Designing a nanobody against a Bdellovibrio KH domain-containing protein

The target is a KH domain-containing protein from Bdellovibrio: MNSNTVAVRRNSSLTREEVRTLLESLVQALVPHPGSIRVNYTQAERTTIYHIDCPKECIGHLIGAKGRTVSSLRTLLTAITAGHGFRSIIEIPFYEI

The starting nanobody, numbered sequentially along its chain, is: EVQLVESGGGLVQAGDSLRLSCTASGRTISDLSVAWFRQAPGKEREFVSVINLGAGYTDYADSVRGRFSISADSAKNTVYLQMNSLKPEDTAVYYCAVISSFIADKDVLQPRMEHWGQGTQVTVSS

Co-folded model of the target and the binder:
């Protein structure tokens, strides 16, 4: 690192796409039908919103009793992405009429 | 279109309890995250509580945790905020708001809310 810039990157910094892949794998491990899971993201400056597309029947597995599962995912993802220079948010859209 | 009507506000004394109601139309509350926010005079609007009925999930701001309780009656399409042990600093206009998704970070809920009620005044005198 040269003396003119303070870099917050670690040698093996994860990209937003690499985090997407990691989150997708974790979510797939939590639900009975892994093939139904798709994770996408949108980026705004230093914040990345990870959208977890999950069929209605799978949402309960992802959220968990009293939100414990999704809260643990959020905590872990926040720690990972902060270490790589960005903030992350998990959003699970509801696709109902 | 989703419409939200808050009610139940009023003037009470410190230590009293009050229950606010937020009745939704246009969407069932089981398909929404429903949150309460409040705004004291001259201050920024702040998060109070959120419920996602379908997931059995609730959360609270630290300043109200243990004193406030959020619940729902799906038959009436209504979310309630039970406010116990009220303090003068709880004085504010209380708003309900909804979003058709689940977001696990309460600190980012306000800018992502899709529909807002018009608010109900709560005043707590000492």
């Amino acid at each position: 690192m040269n003396s003119n810039t303070v870099a917050v990157r670690r040698n093996s910094s994860l990209t937003r796409e690499e985090v997407r892949t990691l989150l997708e794998s974790l979510v797939q491990a939590l639900v009975p039908h892994p093939g139904s899971i798709r994770v996408n993201y949108t980026q705004a400056e230093r914040t990345t919103i990870y959208h977890i597309d999950c069929p209605k029947e799978c949402i309960g597995h992802l959220i968990g009793a009293k939100g414990r599962t999704v809260s643990s995912l959020r905590t872990l993802l926040t720690a990972i992405t902060a270490g790589h220079g960005f903030r992350s948010i998990i959003e699970i859209p509801f696709y109902e009429i | 279109e989703v419409q939200l009507v808050e009610s139940g506000g009023g003037l009470v004394q410190a230590g009293d309890s009050l229950r606010l109601s937020c009745t939704a139309s246009g969407r069932t509350i089981s398909d929404l995250s429903v949150a309460w926010f409040r705004q004291a005079p001259g201050k920024e609007r702040e998060f109070v509580s959120v419920i996602n009925l379908g997931a059995g999930y609730t959360d609270y701001a630290d300043s109200v945790r243990g004193r406030f309780s959020i619940s729902a009656d799906s038959a009436k399409n209504t979310v309630y905020l039970q406010m116990n042990s009220l303090k003068p600093e709880d004085t504010a206009v209380y708003y309900c708001a909804v979003i058709s998704s689940f977001i696990a970070d309460k600190d980012v809920l306000q800018p992502r809310m899709e529909h807002w009620g018009q608010g109900t005044q709560v005043t707590v005198s000492s």

All structures here are computed models, and the binding outcomes are predictions drawn from them rather than measurements.

The Y57F/F102L variant is predicted to engage the target less strongly than the starting design. In the start, Y57 in CDR2 lies against target loop residues K66 and G67. F102 in CDR3 sits among target I63, V70, I92 and F94, with a backbone hydrogen bond to I92. The variant cannot be placed reliably, and either mutation could be responsible.

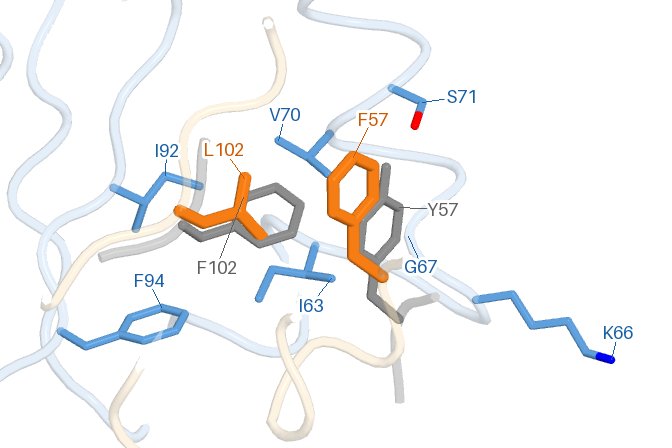
F102L and Y57F near target I63, K66, G67, V70, I92 and F94, with old side chains gray, new ones orange and target residues blue. The close-ups each come from a single predicted structure, whose polar contacts are dashed; the discussion ignores those that don't recur across predictions.

With G54F, the binder is expected to bind about as strongly as before. This CDR2 glycine has no stable contact, while phenylalanine reaches K56 and I59 on a target helix. Added contact need not bring a gain, and the start remains the working design.

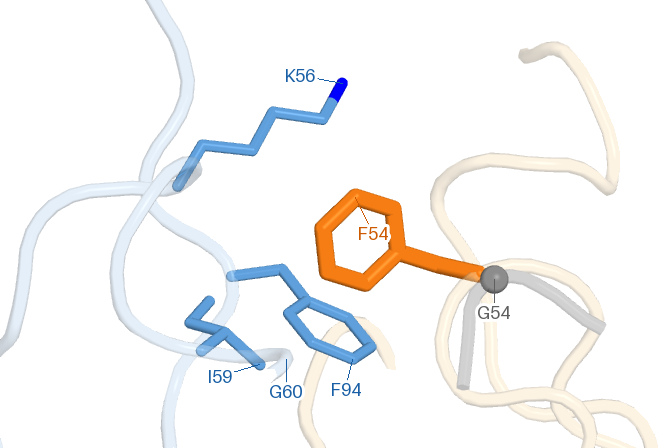
G54F with target K56, I59, G60 and F94.

For R27S/F102I/I103D/D105W, the prediction is a large loss in affinity. R27 in CDR1 only grazes target E96, but the CDR3 mutations remove the F102 ring, put an acid beside target E91, and give up the salt bridge from D105 to target R87. No dependable complex emerges to separate these effects.

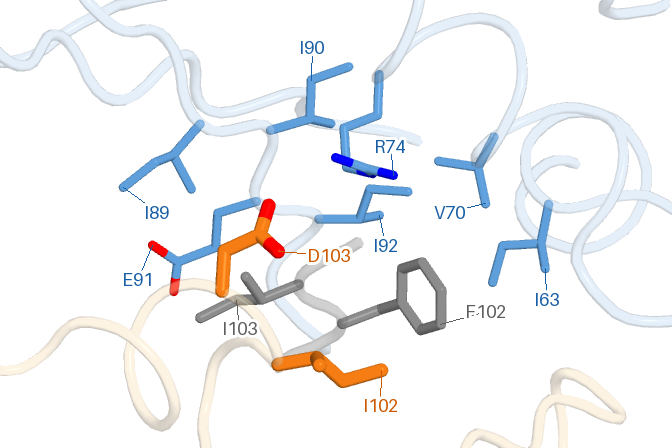
F102I and I103D, overlaid on the earlier pose, with target I63, V70, R74, E91 and I92.

Predicted binding after D31T/I99K/V108G/R112L is far worse than that of the working design. Binder D31 and I99 only brush the target, whereas V108 rests on target I89 and R112 forms a salt bridge with target E91. Glycine and leucine cannot supply those interactions, though the uncertain model singles out no cause.

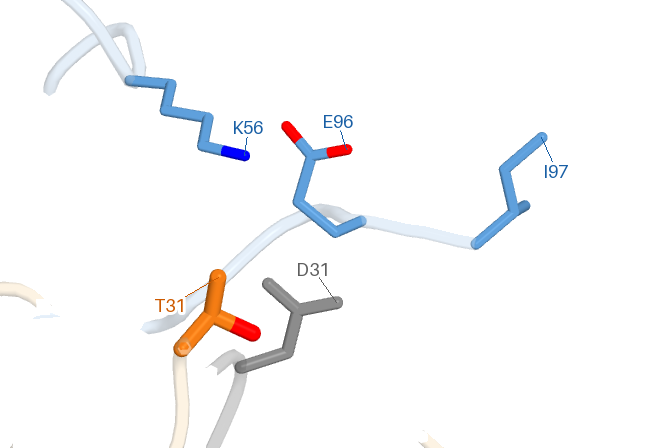
D31T, overlaid on the earlier pose, with target K56, E96 and I97.

The Y57F variant is predicted to engage the target more strongly, and it becomes the working design. Without the hydroxyl, the ring loses steady contact with target K66 and G67. Meanwhile binder A55 gains a backbone hydrogen bond to G67, and binder D107 a salt bridge to target R87. The benefit may therefore be indirect, and the first design's loss now points toward F102L.

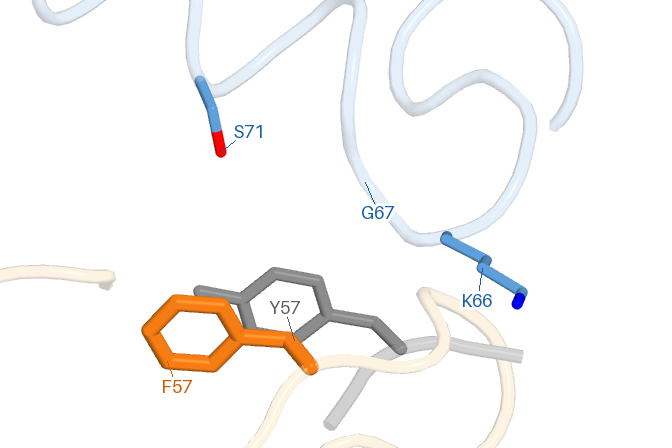
Y57F with target K66, G67 and S71.

With R27Y/S33G in CDR1, the binder is expected to bind much less strongly. R27 only skims target F94 and E96, and S33 has no lasting contact, yet the variant finds no convincing placement. The contacts do not explain this.

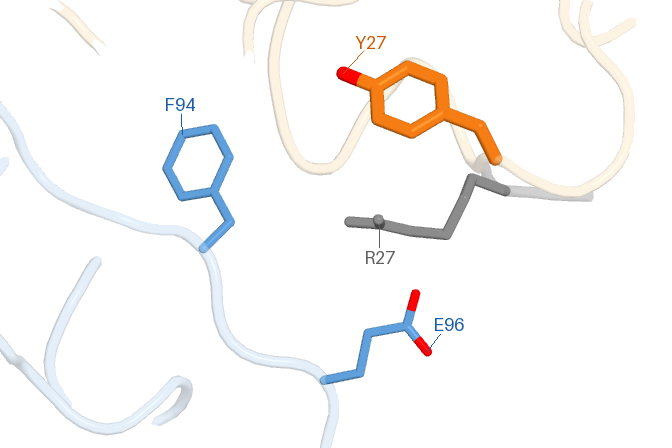
R27Y, overlaid on the earlier pose, with target F94 and E96.

For I99V/V108L, the prediction is a large drop in affinity, with no reliable binding mode. Binder I99 hardly meets target E91, and V108 lies against target I89. Both mutations are conservative, but they change size and branching, which may matter to the shape of CDR3.

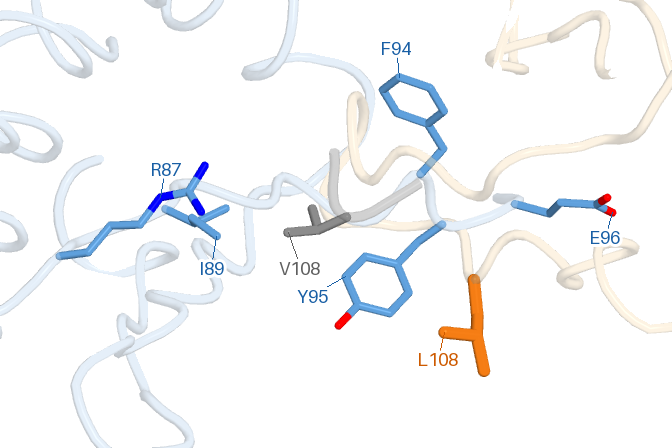
V108L, overlaid on the earlier pose, with target R87, I89 and F94.

Modeled binding after F57Y/D105E/P111S/R112F is better than that of the working design, and all four mutations are carried forward. The restored Y57 touches target I63, K66 and G67, although the A55 hydrogen bond disappears. E105 lies along target R74 and I89 without the salt bridges that D105 makes to R74 and R87. Position 111 stays clear of the target. F112 trades a salt bridge with target E91 for contact with I49, a hydrophobic strand residue suited to an aromatic partner. No single mutation can take the credit.

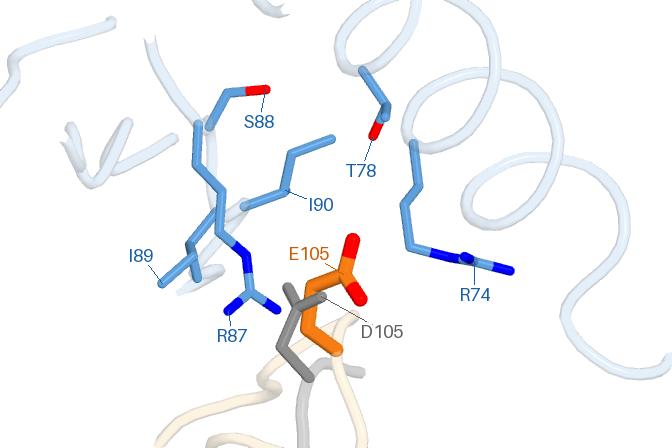
D105E with target R74, R87, I89 and I90.

The F102L variant is predicted to engage the target far less strongly. Leucine keeps the backbone hydrogen bond to target I92 and still touches I92 and F94, but no longer reaches the helix residues I63 and V70. A new salt bridge from binder E105 to target R74 does not compensate. This hydrophobic site seems to need a ring large enough to span from strand to helices.

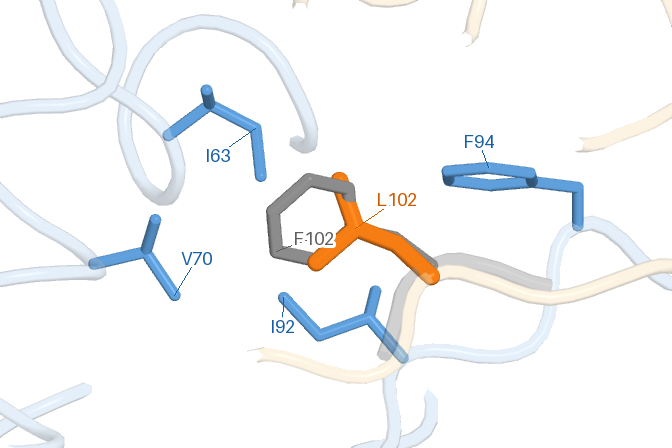
F102L with target I63, V70, I92 and F94.

With S100G/S101P/F102I/F112W, the binder is expected to bind much more weakly, and its placement is uncertain. In the working design, the backbones of S100 and F102 pair with target F94 and I92, S101 hydrogen bonds to target E91, and F112 covers target I49. Glycine could loosen this pairing, proline lacks the serine hydroxyl, and isoleucine is shorter than phenylalanine. Tryptophan also adds bulk, so several causes are plausible.

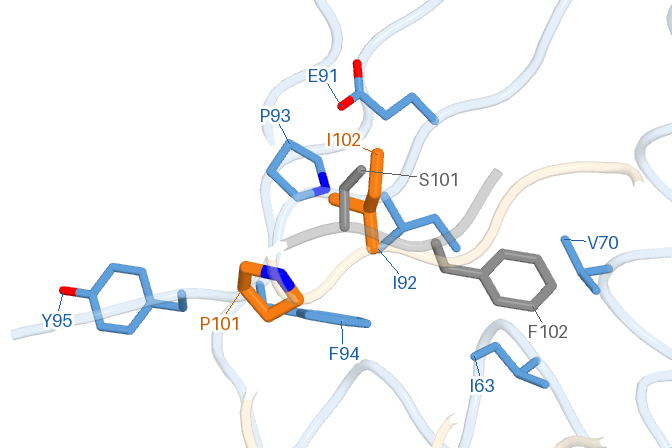
F102I and S101P, overlaid on the earlier pose, with target I63, V70, E91, I92, P93 and F94.

For N52Y/Y57F, the prediction is a gain in affinity, and the pair enters the working design. Binder N52 touches only target F94, whereas tyrosine also reaches I59 and I63. F57 keeps I63 and G67 but lets go of K66. A broad ring plausibly suits this hydrophobic patch, though Y57F has helped alone before and may share in the gain.

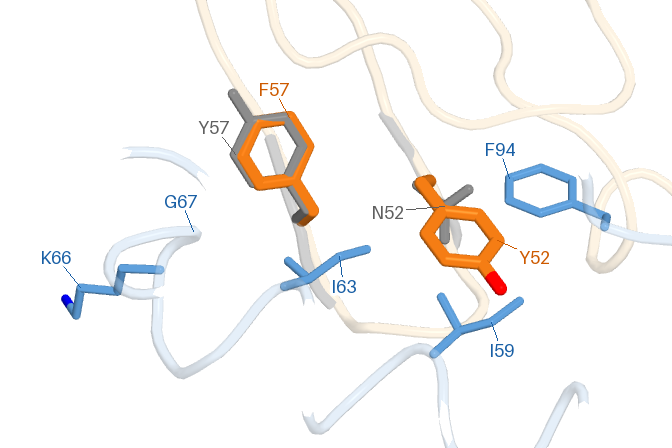
N52Y and Y57F with target I59, I63, K66, G67 and F94.

Computed binding after I103P/D107E is far worse than that of the working design. Proline gives up the contact of I103 with target E91 and makes a backbone hydrogen bond to target R74. E107 keeps its charge but loses the salt bridge to target R87. Binder A55 and F57 gain contacts with target K66, and F102 with R74, but Y52 leaves I59 and I63, and binder D31 loses a salt bridge to target K56. Such distant changes suggest that the whole binder shifts.

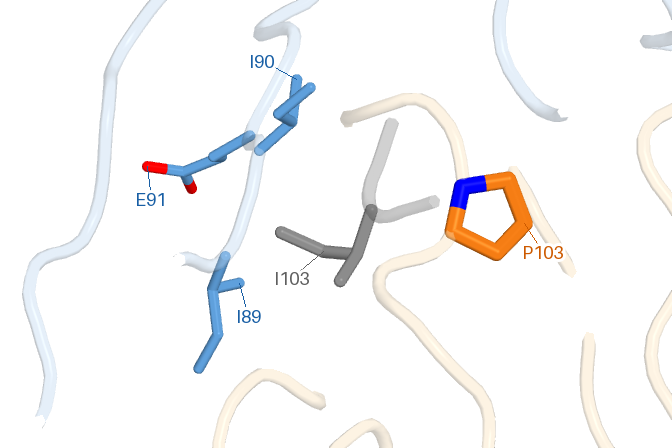
I103P with target I89, I90 and E91.

The F102Y variant is predicted to engage the target less strongly. Tyrosine retains the contacts with target I63, V70, I92 and F94 and the backbone hydrogen bond, but binder Y52 loses target I59. The ring apparently still fits, while its hydroxyl may be unwelcome in nonpolar surroundings.

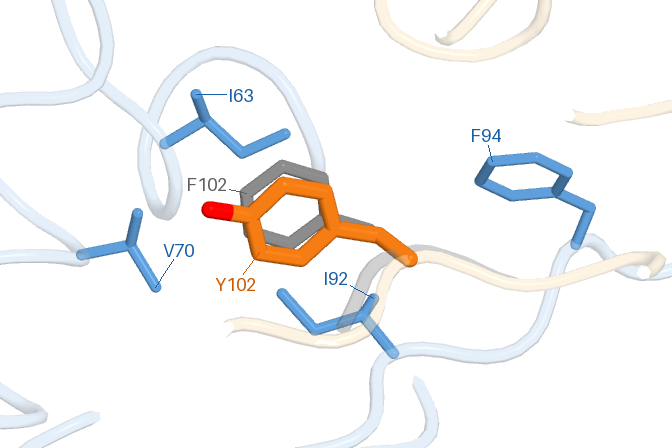
F102Y with target I63, V70, I92 and F94.

With S101H/I103R, the binder is expected to bind far less strongly. Both original residues lie against target E91, so a positive charge might look attractive. Yet the variant has no trustworthy placement, perhaps because larger side chains crowd the backbone pairing.

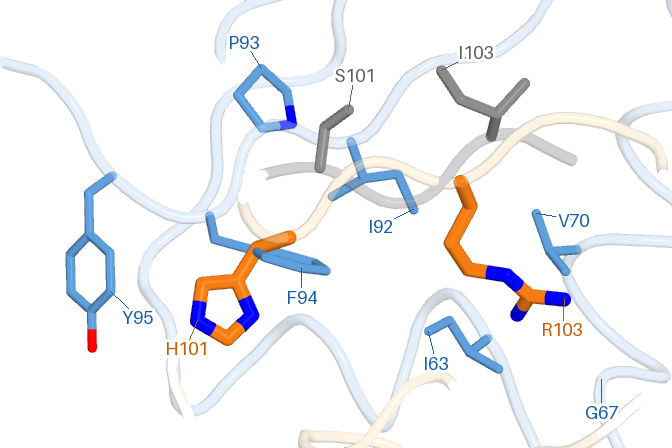
S101H and I103R, overlaid on the earlier pose, with target I92, P93 and F94.

For S101I, the prediction is a large loss in affinity. Isoleucine still touches target E91 and P93 but cannot make serine's hydrogen bond to E91. Binder I103 also loses E91, and Y52 loses target I59. Both the hydroxyl and the small size of serine probably matter.

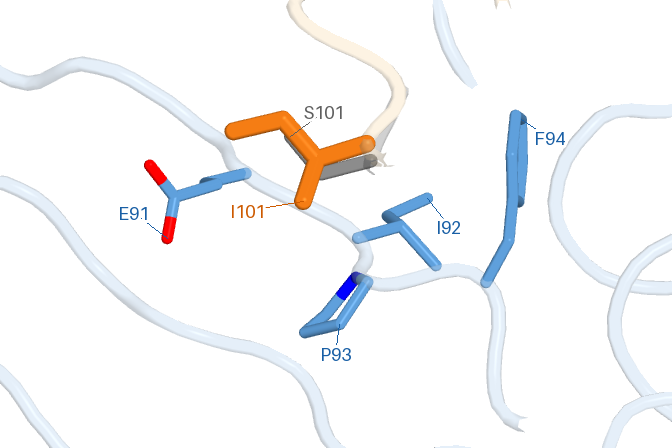
S101I with target E91, I92, P93 and F94.

Predicted binding after D107Y/F112V is much worse than that of the working design. Tyrosine replaces the salt bridge to target R87 with a glancing contact, and valine fails to reach target I49 and I89, both covered by F112. Binder E105 also loses a hydrogen bond to the backbone of target I90. Charge pairing and hydrophobic cover vanish together, so their shares are unknown.

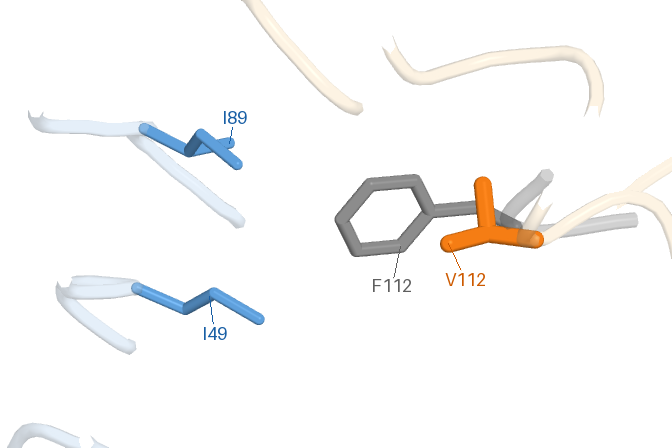
F112V with target I49 and I89.

The S33V/Y52N/S101I/D107W variant is predicted to engage the target far less strongly, with no dependable complex. S33 only brushes target F94, but the other mutations remove the ring against target I59 and I63, the hydrogen bond to E91 and the acid facing R87. S101I is already costly alone and may be enough to explain the loss.

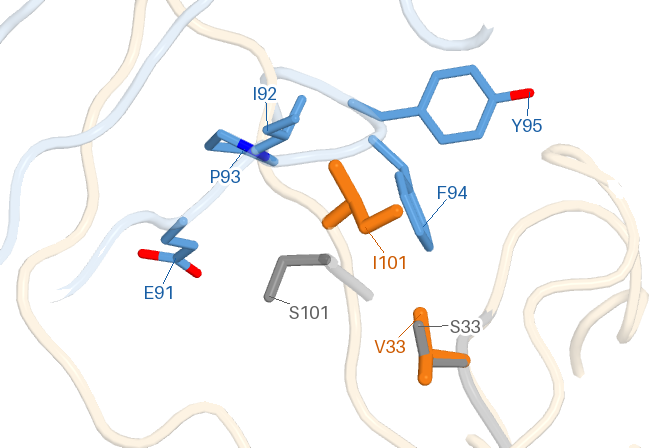
S101I and S33V, overlaid on the earlier pose, with target E91, I92, P93 and F94.

With A55L/F57N/S101T/F102M, the binder is expected to bind much less strongly. Binder A55, F57 and F102 all meet target I63, so adding bulk at one while removing two rings reshapes that whole contact. Threonine keeps a hydroxyl for target E91 but adds a branch. The model is too uncertain to apportion the loss.

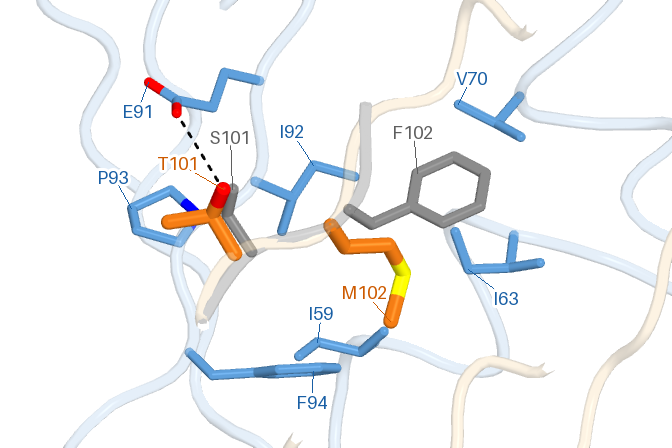
F102M and S101T with target I63, V70, E91, I92, P93 and F94.

For Y52R, the prediction is a large fall in affinity. Arginine keeps contact with target F94 but loses I59 and I63. Like the original asparagine, it leaves both isoleucines untouched, and its charge probably suits this nonpolar patch poorly.

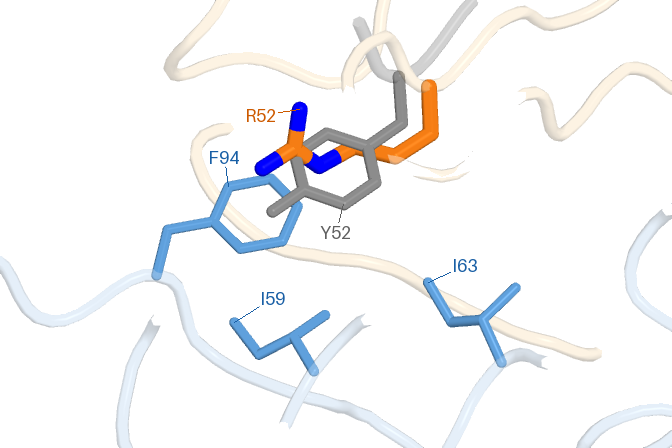
Y52R with target I59, I63 and F94.

The best design carries N52Y/Y57F/D105E/P111S/R112F. It has a confidently modeled interface and is predicted to bind far better than the start: EVQLVESGGGLVQAGDSLRLSCTASGRTISDLSVAWFRQAPGKEREFVSVIYLGAGFTDYADSVRGRFSISADSAKNTVYLQMNSLKPEDTAVYYCAVISSFIAEKDVLQSFMEHWGQGTQVTVSS

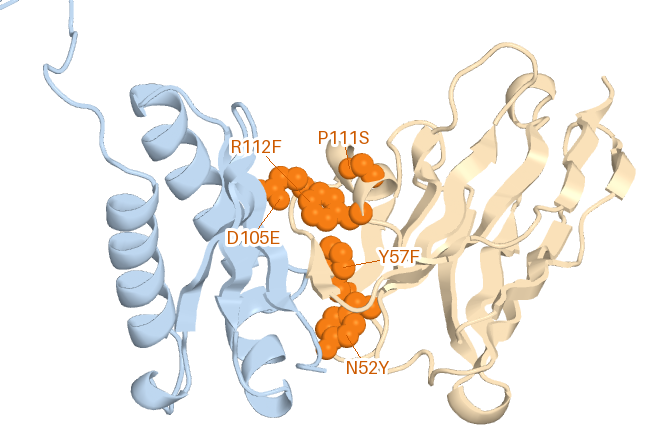
The whole final complex, with the target pale blue, the binder pale orange and side chains that differ from the start as orange spheres.

The predictions favor a CDR3 that pairs its backbone with the target, binder S100 with F94, F102 with I92 and A104 with I90. Along that stretch they favor a small serine at 101 to hydrogen bond with target E91, and phenylalanine at 102 to fill the space among target I63, V70, I92 and F94.

Around this core, the preferred binder has tyrosine at 52 against target I59, I63 and F94, and phenylalanine at 57 beside I63 and G67. Aspartate at 107 pairs with target R87, while E105, V108 and F112 cover target I89, with F112 also reaching I49. Support for these CDR3 choices is less direct, since they are only ever changed alongside other mutations.

The predictions argue against a smaller or more polar side chain at 102, bulk at 101 and arginine at 52. They also advise caution with proline in the paired stretch, and with mutations that cost the R87 salt bridge or the cover over I49 and I89.